Target, acylphosphatase: MKRVRVKIFGRVQGVFFRYNTRKIAERLGVKGWIRNCEDGSVEAVFEGEDKAVDKIIKWCHKGPSLAKVEKVDVEEEIYRGEFKDFRIVY

Starting antibody Fv, heavy and light variable domains: VH: EVQLVESGGGLVQPGGSLRLSCAASGFTISKYMIHWVRQAPGKGLEWVASISLAGGYTYYADSVKGRFTISADTSKNTAYLQMNSLRAEDTAVYYCARFNVSPETDEPRSYWGQGTLVTVSS VL: DIQMTQSPSSLSASVGDRVTITCRASQSDIDDLAWYQQKPGKAPKLLIYSYSNLASGVPSRFSGSRSGTDFTLTISSLQPEDFATYYCQQKEFYPYTFGEGTKVEIK

This is the structural model for those sequences.
């Protein structure tokens, strides 16, 4: 079990990034949240099994077909087990 | 106090060019997306362009793509809309705006300038 | 592109009336839907964000809701200062699109 925070830079807002990330998180059993940041980046917190979290991080480096991901900053955090699902937040 | 002030509007002939400015105060534009939205006289609102300095990306409506360029100068805390090959249908009041998606406090989630009028006419 | 079909285009109402304005999105999965109020010669003013959240300083007579792809702005008891034009905007997918607007006039 692990928890990570990611910040995703590039052409990543308004391109189905959050919607597709939620679909993948639900499929992998990853919990947490994702949001559009005011600077145009996307930020997410992923909690789950180590392999599942690694898979969704890998996907974030590519994103959906309309996205152009320039950088993904990954910060590991202490696992808390605090989420019941994966949500888009505003 | 967060403020956005547009300038640079005026009368221009079809095929001409104008550069609009959006001077920001009370915040650092490199930390926020800046948007241009226009409104033709008696008509509704139309999104035109957006810039993310952090992401290094710009976004355009199809109606202006290839003719308009959004940019910013962080040293002047100002965003710009360069409008080339202007057409009569580009006649509008042009607003710049900042949309807060997840503010840390109870600050407003939307800031708009007062608008600047662009008239494209012979 | 996501079309936002707003109705009605205009309406006449009296002070105290309940007013309902609708926007229909051309696709599902729109959560970032805003409602704006605009008075002549002024910039739009945000009323509702994320389809149902009241913006700071906006009177509680304003509310928003969603049912599927239909978004609704409701004014529970119309006041004199509420005569304006109202727009919805989706900010989920580029291009960010507005509804055509609804002009609310005094009867």

The site spans strands, loops and a helix of the target. In the starting design, the heavy chain meets the target's E38–G40 loop and its strand residues G10, R11, K68 and E70. The light chain covers the target's Q13–F16 loop, helix residues R18 and Y19, and the C-terminal Y90.

Numbering is sequential along each chain, and binder residues are labelled heavy or light. Each trial modifies the best design so far, called the parent, and is compared with it. All structures and binding effects come from computation, not experiment.

In trial 1, heavy Y59→Q/R109→V is predicted to bind worse. Heavy Y59 in CDR-H2 rests against target R11, which glutamine only brushes, and valine at heavy 109 in CDR-H3 gives up a faint contact with target Y90. Heavy Y57 also loses target K68 and E70. A weakened CDR-H2 patch is a plausible cause, but the two substitutions cannot be separated. Neither is kept.

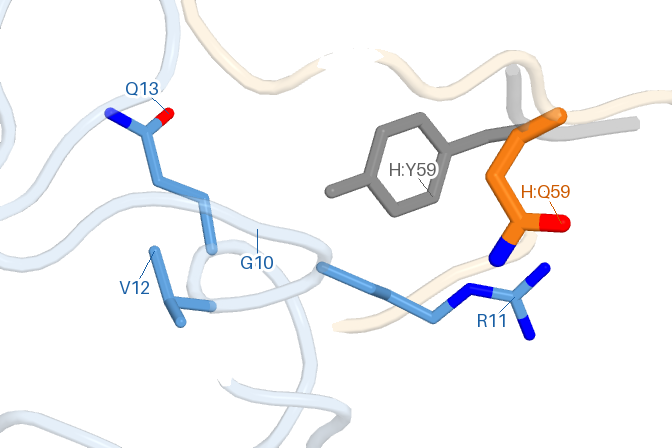
Heavy Y59→Q near target G10, R11, V12 and Q13, with the old side chain gray, the new one orange and target residues blue. These views use one predicted model apiece and draw its polar contacts as dashes; the text counts only contacts that most of the models share.

Trial 2, heavy N100→P, gives a large predicted loss and is discarded. The asparagine in CDR-H3 only grazes target E38, and the variant cannot be placed reliably on the target. So slight a contact does not explain the result. Proline, which restricts the backbone and removes its NH, may distort the loop.

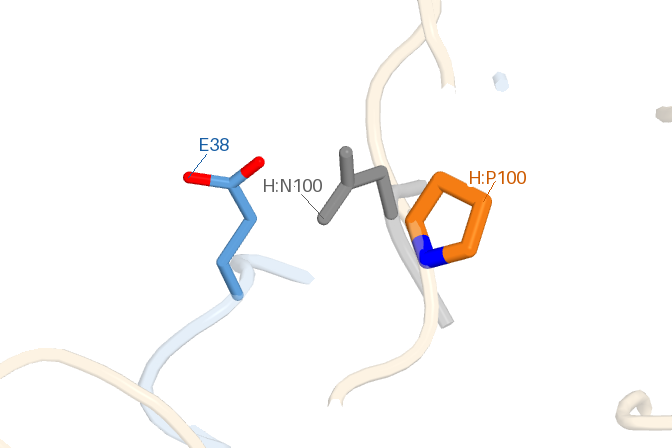
Heavy N100→P beside target E38.

In trial 3, light D31→Y/S50→W is predicted to impair binding. Both original residues, in CDR-L1 and CDR-L2, lie against target Y90. The tryptophan contacts target V89 and Y90, but the tyrosine finds no stable partner. Light D32 loses target Y90, and heavy Y57 loses its hydrogen bond to target E70. Two large rings may crowd this corner, although neither can be blamed individually. The parent stays.

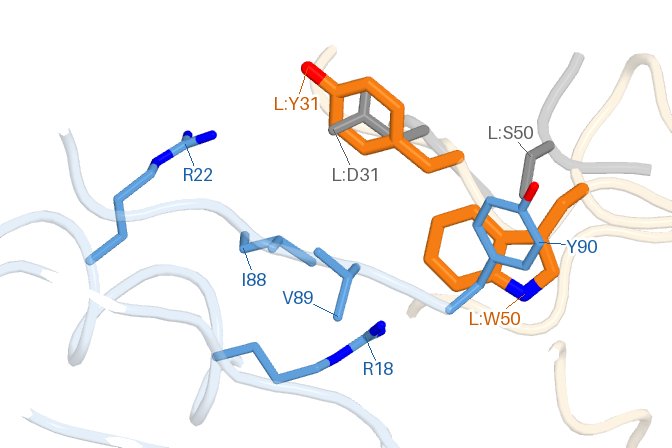
Light D31→Y/S50→W with target R18, R22, I88, V89 and Y90.

Trial 4, light F93→V, is predicted to bind better. The phenylalanine in CDR-L3 contacts target F16, while valine contacts both F16 and G14. Light D31 trades target Y90 for a salt bridge with target R22, light D32 meets target R18, and heavy P103 reaches target V89, though heavy Y57 leaves target K68. The compact hydrophobic side chain may let the light chain settle more snugly against the loop and helix. This variant becomes the parent.

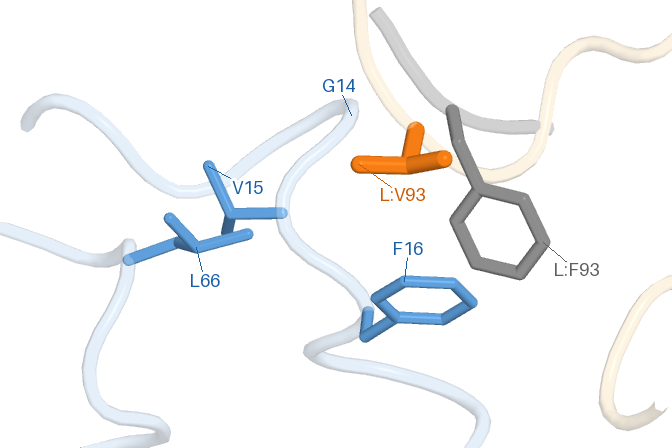
Light F93→V with target G14, V15, F16 and L66.

Predicted affinity is higher with heavy G55→N/light D29→N in trial 5. Glycine in CDR-H2 hardly reaches target D39, whereas asparagine lies against target F9 and G10 and hydrogen-bonds to the backbones of G10 and D39. In CDR-L1, light N29 stays against target Y19 but lacks the aspartate's hydrogen bond. The new contacts point to heavy N55, an amide well suited to exposed backbone, but neither substitution is tested alone. Both are carried forward.

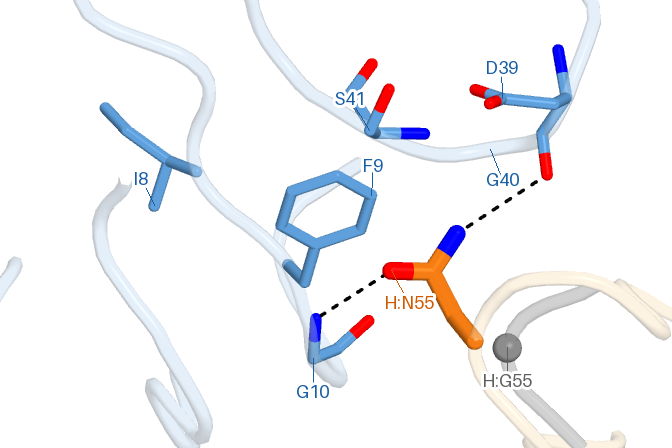
Heavy G55→N among target I8, F9, G10, D39, G40 and S41.

Light E92→Q, in trial 6, is predicted to bind worse and is not kept. Both side chains contact target F16 from CDR-L3, but only glutamate forms a salt bridge with target R18. Because the two are nearly identical in shape, the loss most likely reflects the missing negative charge.

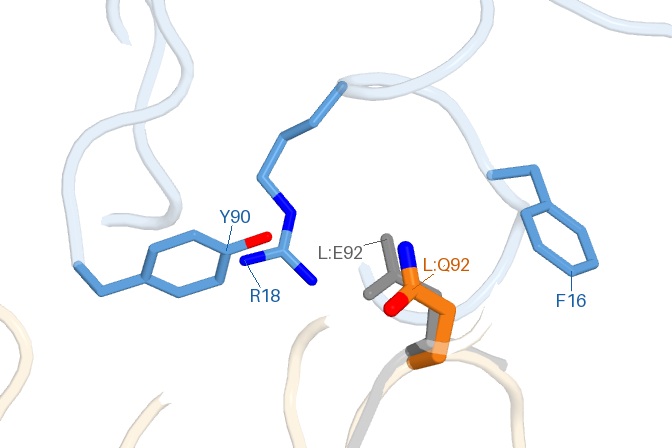
Light E92→Q with target F16, R18 and Y90.

In trial 7, heavy Y57→W leaves predicted binding about the same. Like tyrosine, tryptophan lies across target G10, R11 and E70 and hydrogen-bonds to E70, and it also reaches target K68. Heavy N100 gains a hydrogen bond to the backbone of target C37, while heavy N55 stops packing against target G10. This CDR-H2 position appears to accept a larger ring without benefiting from it, and tyrosine is retained.

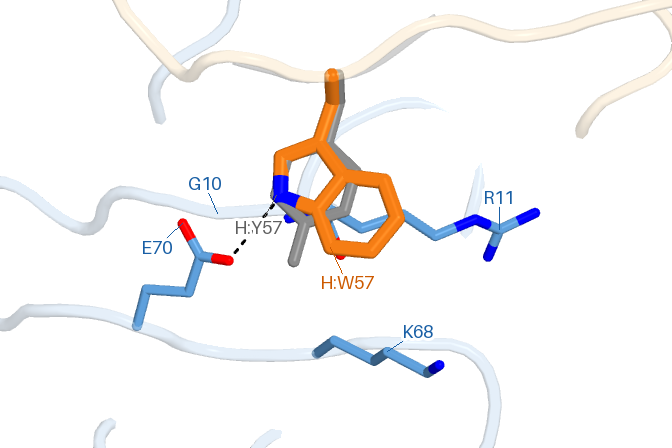
Heavy Y57→W with target G10, R11, K68 and E70.

Trial 8, heavy R109→D/light K91→D, is predicted to bind far worse. In the parent, heavy R109 hydrogen-bonds to the backbone of target Y90, and the backbone of light K91 in CDR-L3 bonds to target R18. The variant has no dependable binding arrangement, so its contacts cannot be compared. Two charge reversals could disturb the CDR3 loops, but their separate effects are unknown. Both are dropped.

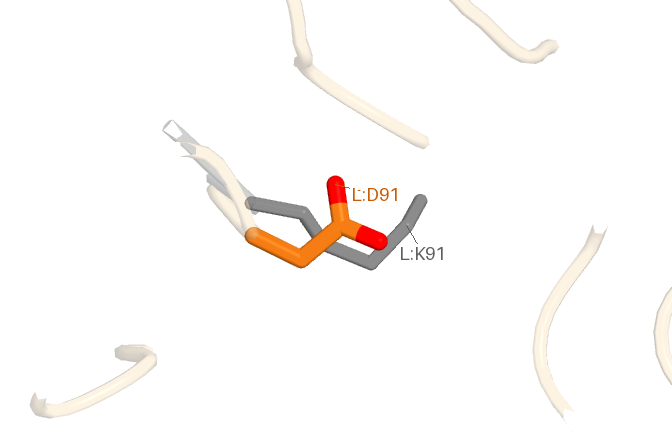
Light K91→D, overlaid on the parent's pose, with no target residue near enough to be shown.

Heavy Y57→N causes a large predicted loss in trial 9. Asparagine touches target R11 and bonds to the backbone of target G10, but no longer reaches target E70. Heavy N55 also loses its packing on target F9 and G10 and its bond to target D39, while heavy P103 gains target Y90. Since tryptophan is tolerated, the position seems to need enough length to reach E70 and support the neighbouring contacts. The parent is unchanged.

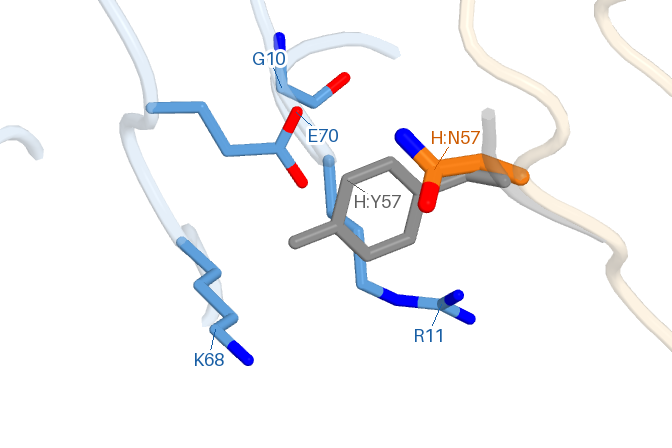
Heavy Y57→N with target G10, R11, K68 and E70.

In trial 10, predicted affinity is much lower with light D32→W. The CDR-L1 aspartate contacts target R18 and Y90 and forms a salt bridge with R18, whereas tryptophan keeps only Y90. The hydrogen bonds from heavy R109 to target Y90 and light K91 to target R18 disappear, as does the contact of light Y96 with target G14. Heavy S102 and P103 pick up target E38 and Y90, respectively. Lost charge and added bulk probably both matter, and aspartate stays.

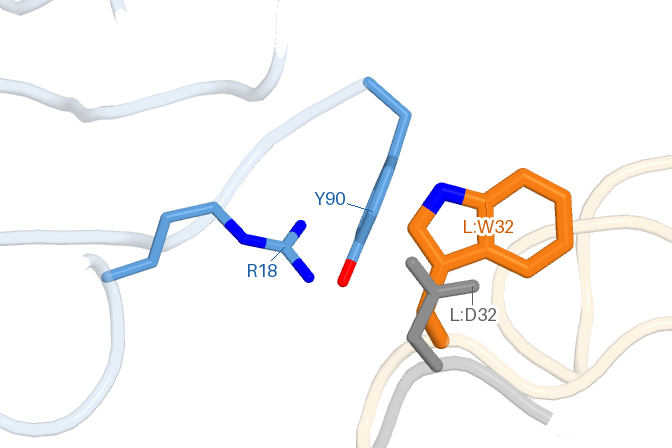
Light D32→W with target R18 and Y90.

Heavy V101→R, in trial 11, is predicted to impair binding severely. Valine in CDR-H3 makes only glancing contact with target R35 and E38. Arginine instead lies against target Y90 and bonds to its backbone, while heavy R109 loses its own bond there. This exchange does not readily explain so large a loss, though a long, charged side chain may fit the loop poorly. It is not adopted.

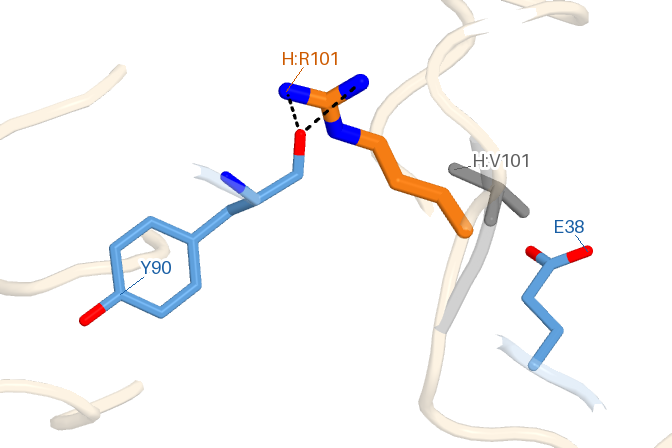
Heavy V101→R with target E38 and Y90.

Trial 12, light Y96→T, brings a predicted loss and is set aside. The CDR-L3 tyrosine rests on target G14, where the absence of a side chain lets a ring approach the backbone. Threonine makes no lasting contact. Light D32 also loses its packing against target R18 and light K91 its bond to that residue, suggesting that the tyrosine helps position the nearby loops.

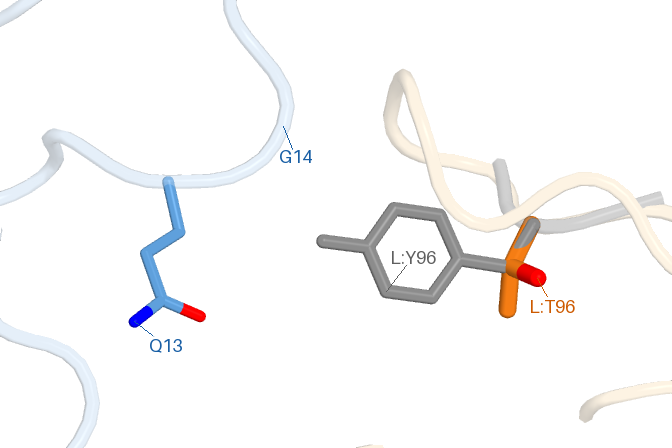
Light Y96→T near target Q13 and G14.

With light D31→L in trial 13, predicted affinity is essentially unchanged. Leucine gives up the salt bridge to target R22 and only skims R22 and Y90. Heavy K31 gains a backbone bond with target D39 and heavy R98 a salt bridge with target E38, while heavy P103 and R109 lose target R35 and Y90, respectively. The R22 bridge thus appears dispensable, or is offset by these shifts. The parent is retained.

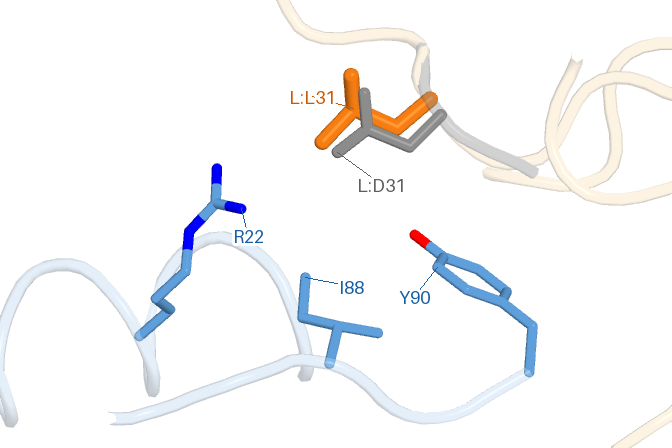
Light D31→L with target R22, I88 and Y90.

In trial 14, light Y96→W is predicted to bind far worse. Although larger than tyrosine, tryptophan makes only marginal contact with target G14. Heavy P103 gains target Y90, but the bonds from light K91 to target R18 and heavy R109 to target Y90 are lost. With both a smaller and a larger residue disfavored, the position seems to need tyrosine's particular fit, and tyrosine remains.

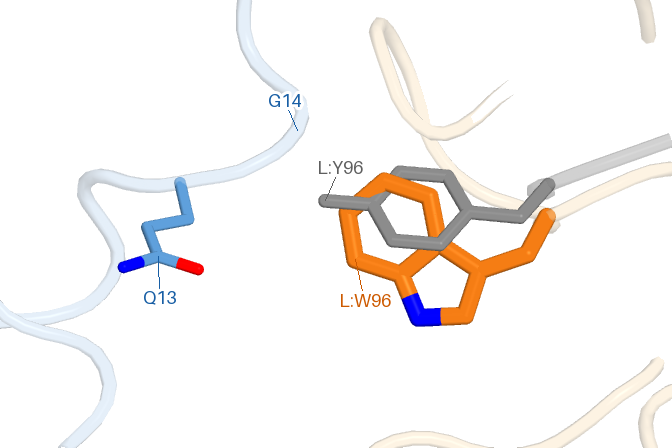
Light Y96→W near target Q13 and G14.

Light S50→L is predicted to improve binding in trial 15 and enters the parent. Serine contacts only target Y90, while leucine extends across I88, V89 and Y90, a hydrophobic stretch that plausibly suits an aliphatic side chain. Heavy R98 gains a salt bridge with target E38, and heavy N100 and V101 settle against target Y90 and E38, respectively. Light I30 leaves target F16, and heavy R109 loses its bond to target Y90, which is evidently not essential. The tryptophan tried here earlier came with a second substitution, so the two results are not directly comparable.

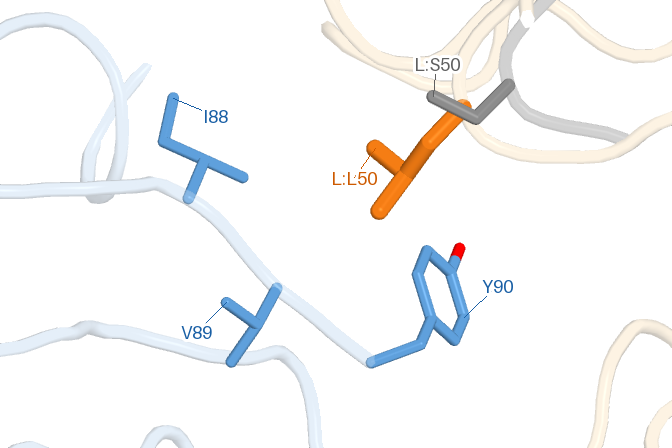
Light S50→L with target I88, V89 and Y90.

Trial 16, heavy Y32→L/light Y96→I, gives a large predicted loss. Leucine in CDR-H1 preserves the contact with target E38, but isoleucine loses target G14. Heavy N55 loses its bond to target D39, and heavy N100 and light D32 lose interactions with target Y90, which heavy P108 now touches. The result agrees with the other trials at light 96, although the leucine may contribute. Neither substitution is kept.

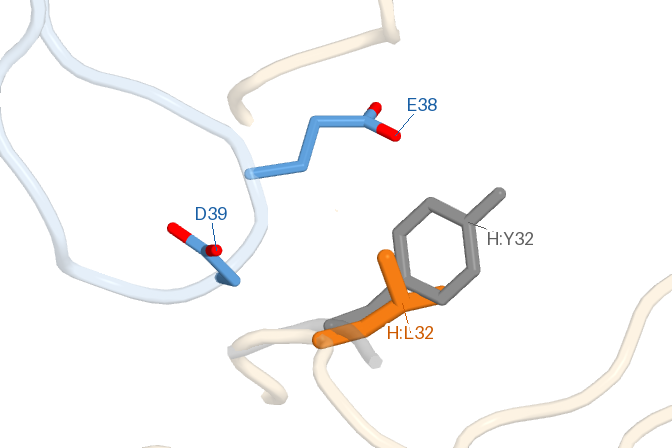
Heavy Y32→L with target E38 and D39.

In trial 17, heavy Y57→Q/light D31→N is predicted to bind about as well as the parent, which stays. Glutamine keeps the contacts with target G10 and R11 and the hydrogen bond to target E70. Light N31 loses the salt bridge to target R22 and only brushes R22 and I88. Heavy T58 gains a backbone bond to target R11, and light I30 regains target F16. Unless the substitutions offset each other, reaching E70 appears to matter more at heavy 57 than having a ring.

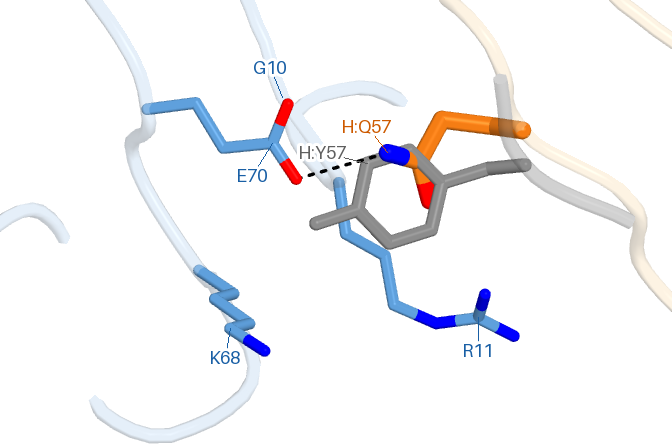
Heavy Y57→Q with target G10, R11, K68 and E70.

Predicted affinity is far lower with heavy R98→G/light Y94→F in trial 18. In the parent, heavy R98 pairs with target E38, while light Y94 lies against target Q13 and G14 and shares a backbone hydrogen bond with G14. No trustworthy complex emerges for the variant. Glycine removes the salt bridge and may loosen the base of CDR-H3, whereas phenylalanine removes only a hydroxyl, but the trial isolates neither. Both are discarded.

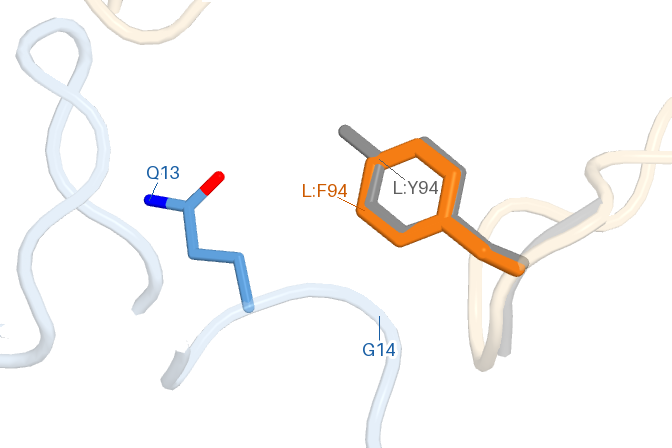
Light Y94→F, overlaid on the parent's pose, near target Q13 and G14.

The best design overall is that of trial 15, carrying heavy G55→N and light D29→N/S50→L/F93→V. It is predicted to bind far better than the starting design, and its interface is modelled with confidence.

Final design: VH: EVQLVESGGGLVQPGGSLRLSCAASGFTISKYMIHWVRQAPGKGLEWVASISLANGYTYYADSVKGRFTISADTSKNTAYLQMNSLRAEDTAVYYCARFNVSPETDEPRSYWGQGTLVTVSS VL: DIQMTQSPSSLSASVGDRVTITCRASQSNIDDLAWYQQKPGKAPKLLIYLYSNLASGVPSRFSGSRSGTDFTLTISSLQPEDFATYYCQQKEVYPYTFGEGTKVEIK

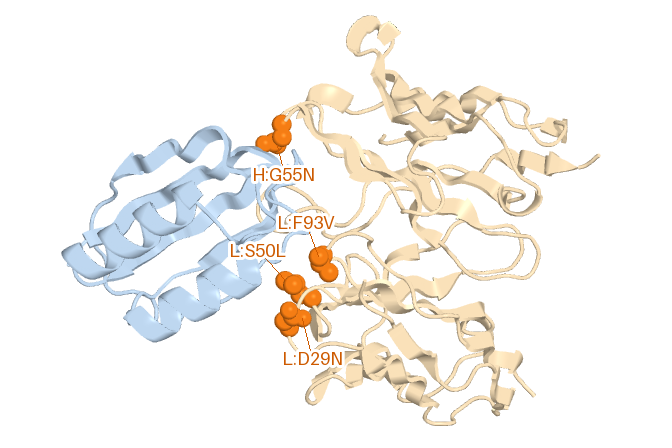
The final complex, with the target pale blue, the binder pale orange and side chains that differ from the start as orange spheres.

For this target, the predictions favor acidic side chains at light 32 and 92, facing target R18, while the charge at light 31, facing target R22, appears optional. Along the target's Q13–F16 loop they favor a compact valine at light 93 and tyrosine at light 96, with light Y94 supplying a backbone hydrogen bond. The target's hydrophobic I88–Y90 tail is well matched by leucine at light 50.

On the heavy chain, the predictions favor a side chain at position 57 long enough to hydrogen-bond to target E70: tyrosine, tryptophan or probably glutamine. Asparagine at heavy 55 suits the backbones of target G10 and D39, and heavy Y32, M33 and R98 engage target E38, though none of these is tested alone. The predictions argue against neutralizing light E92, placing tryptophan at light 32, replacing light Y96, shortening heavy 57 to asparagine, and introducing proline at heavy 100 or arginine at heavy 101.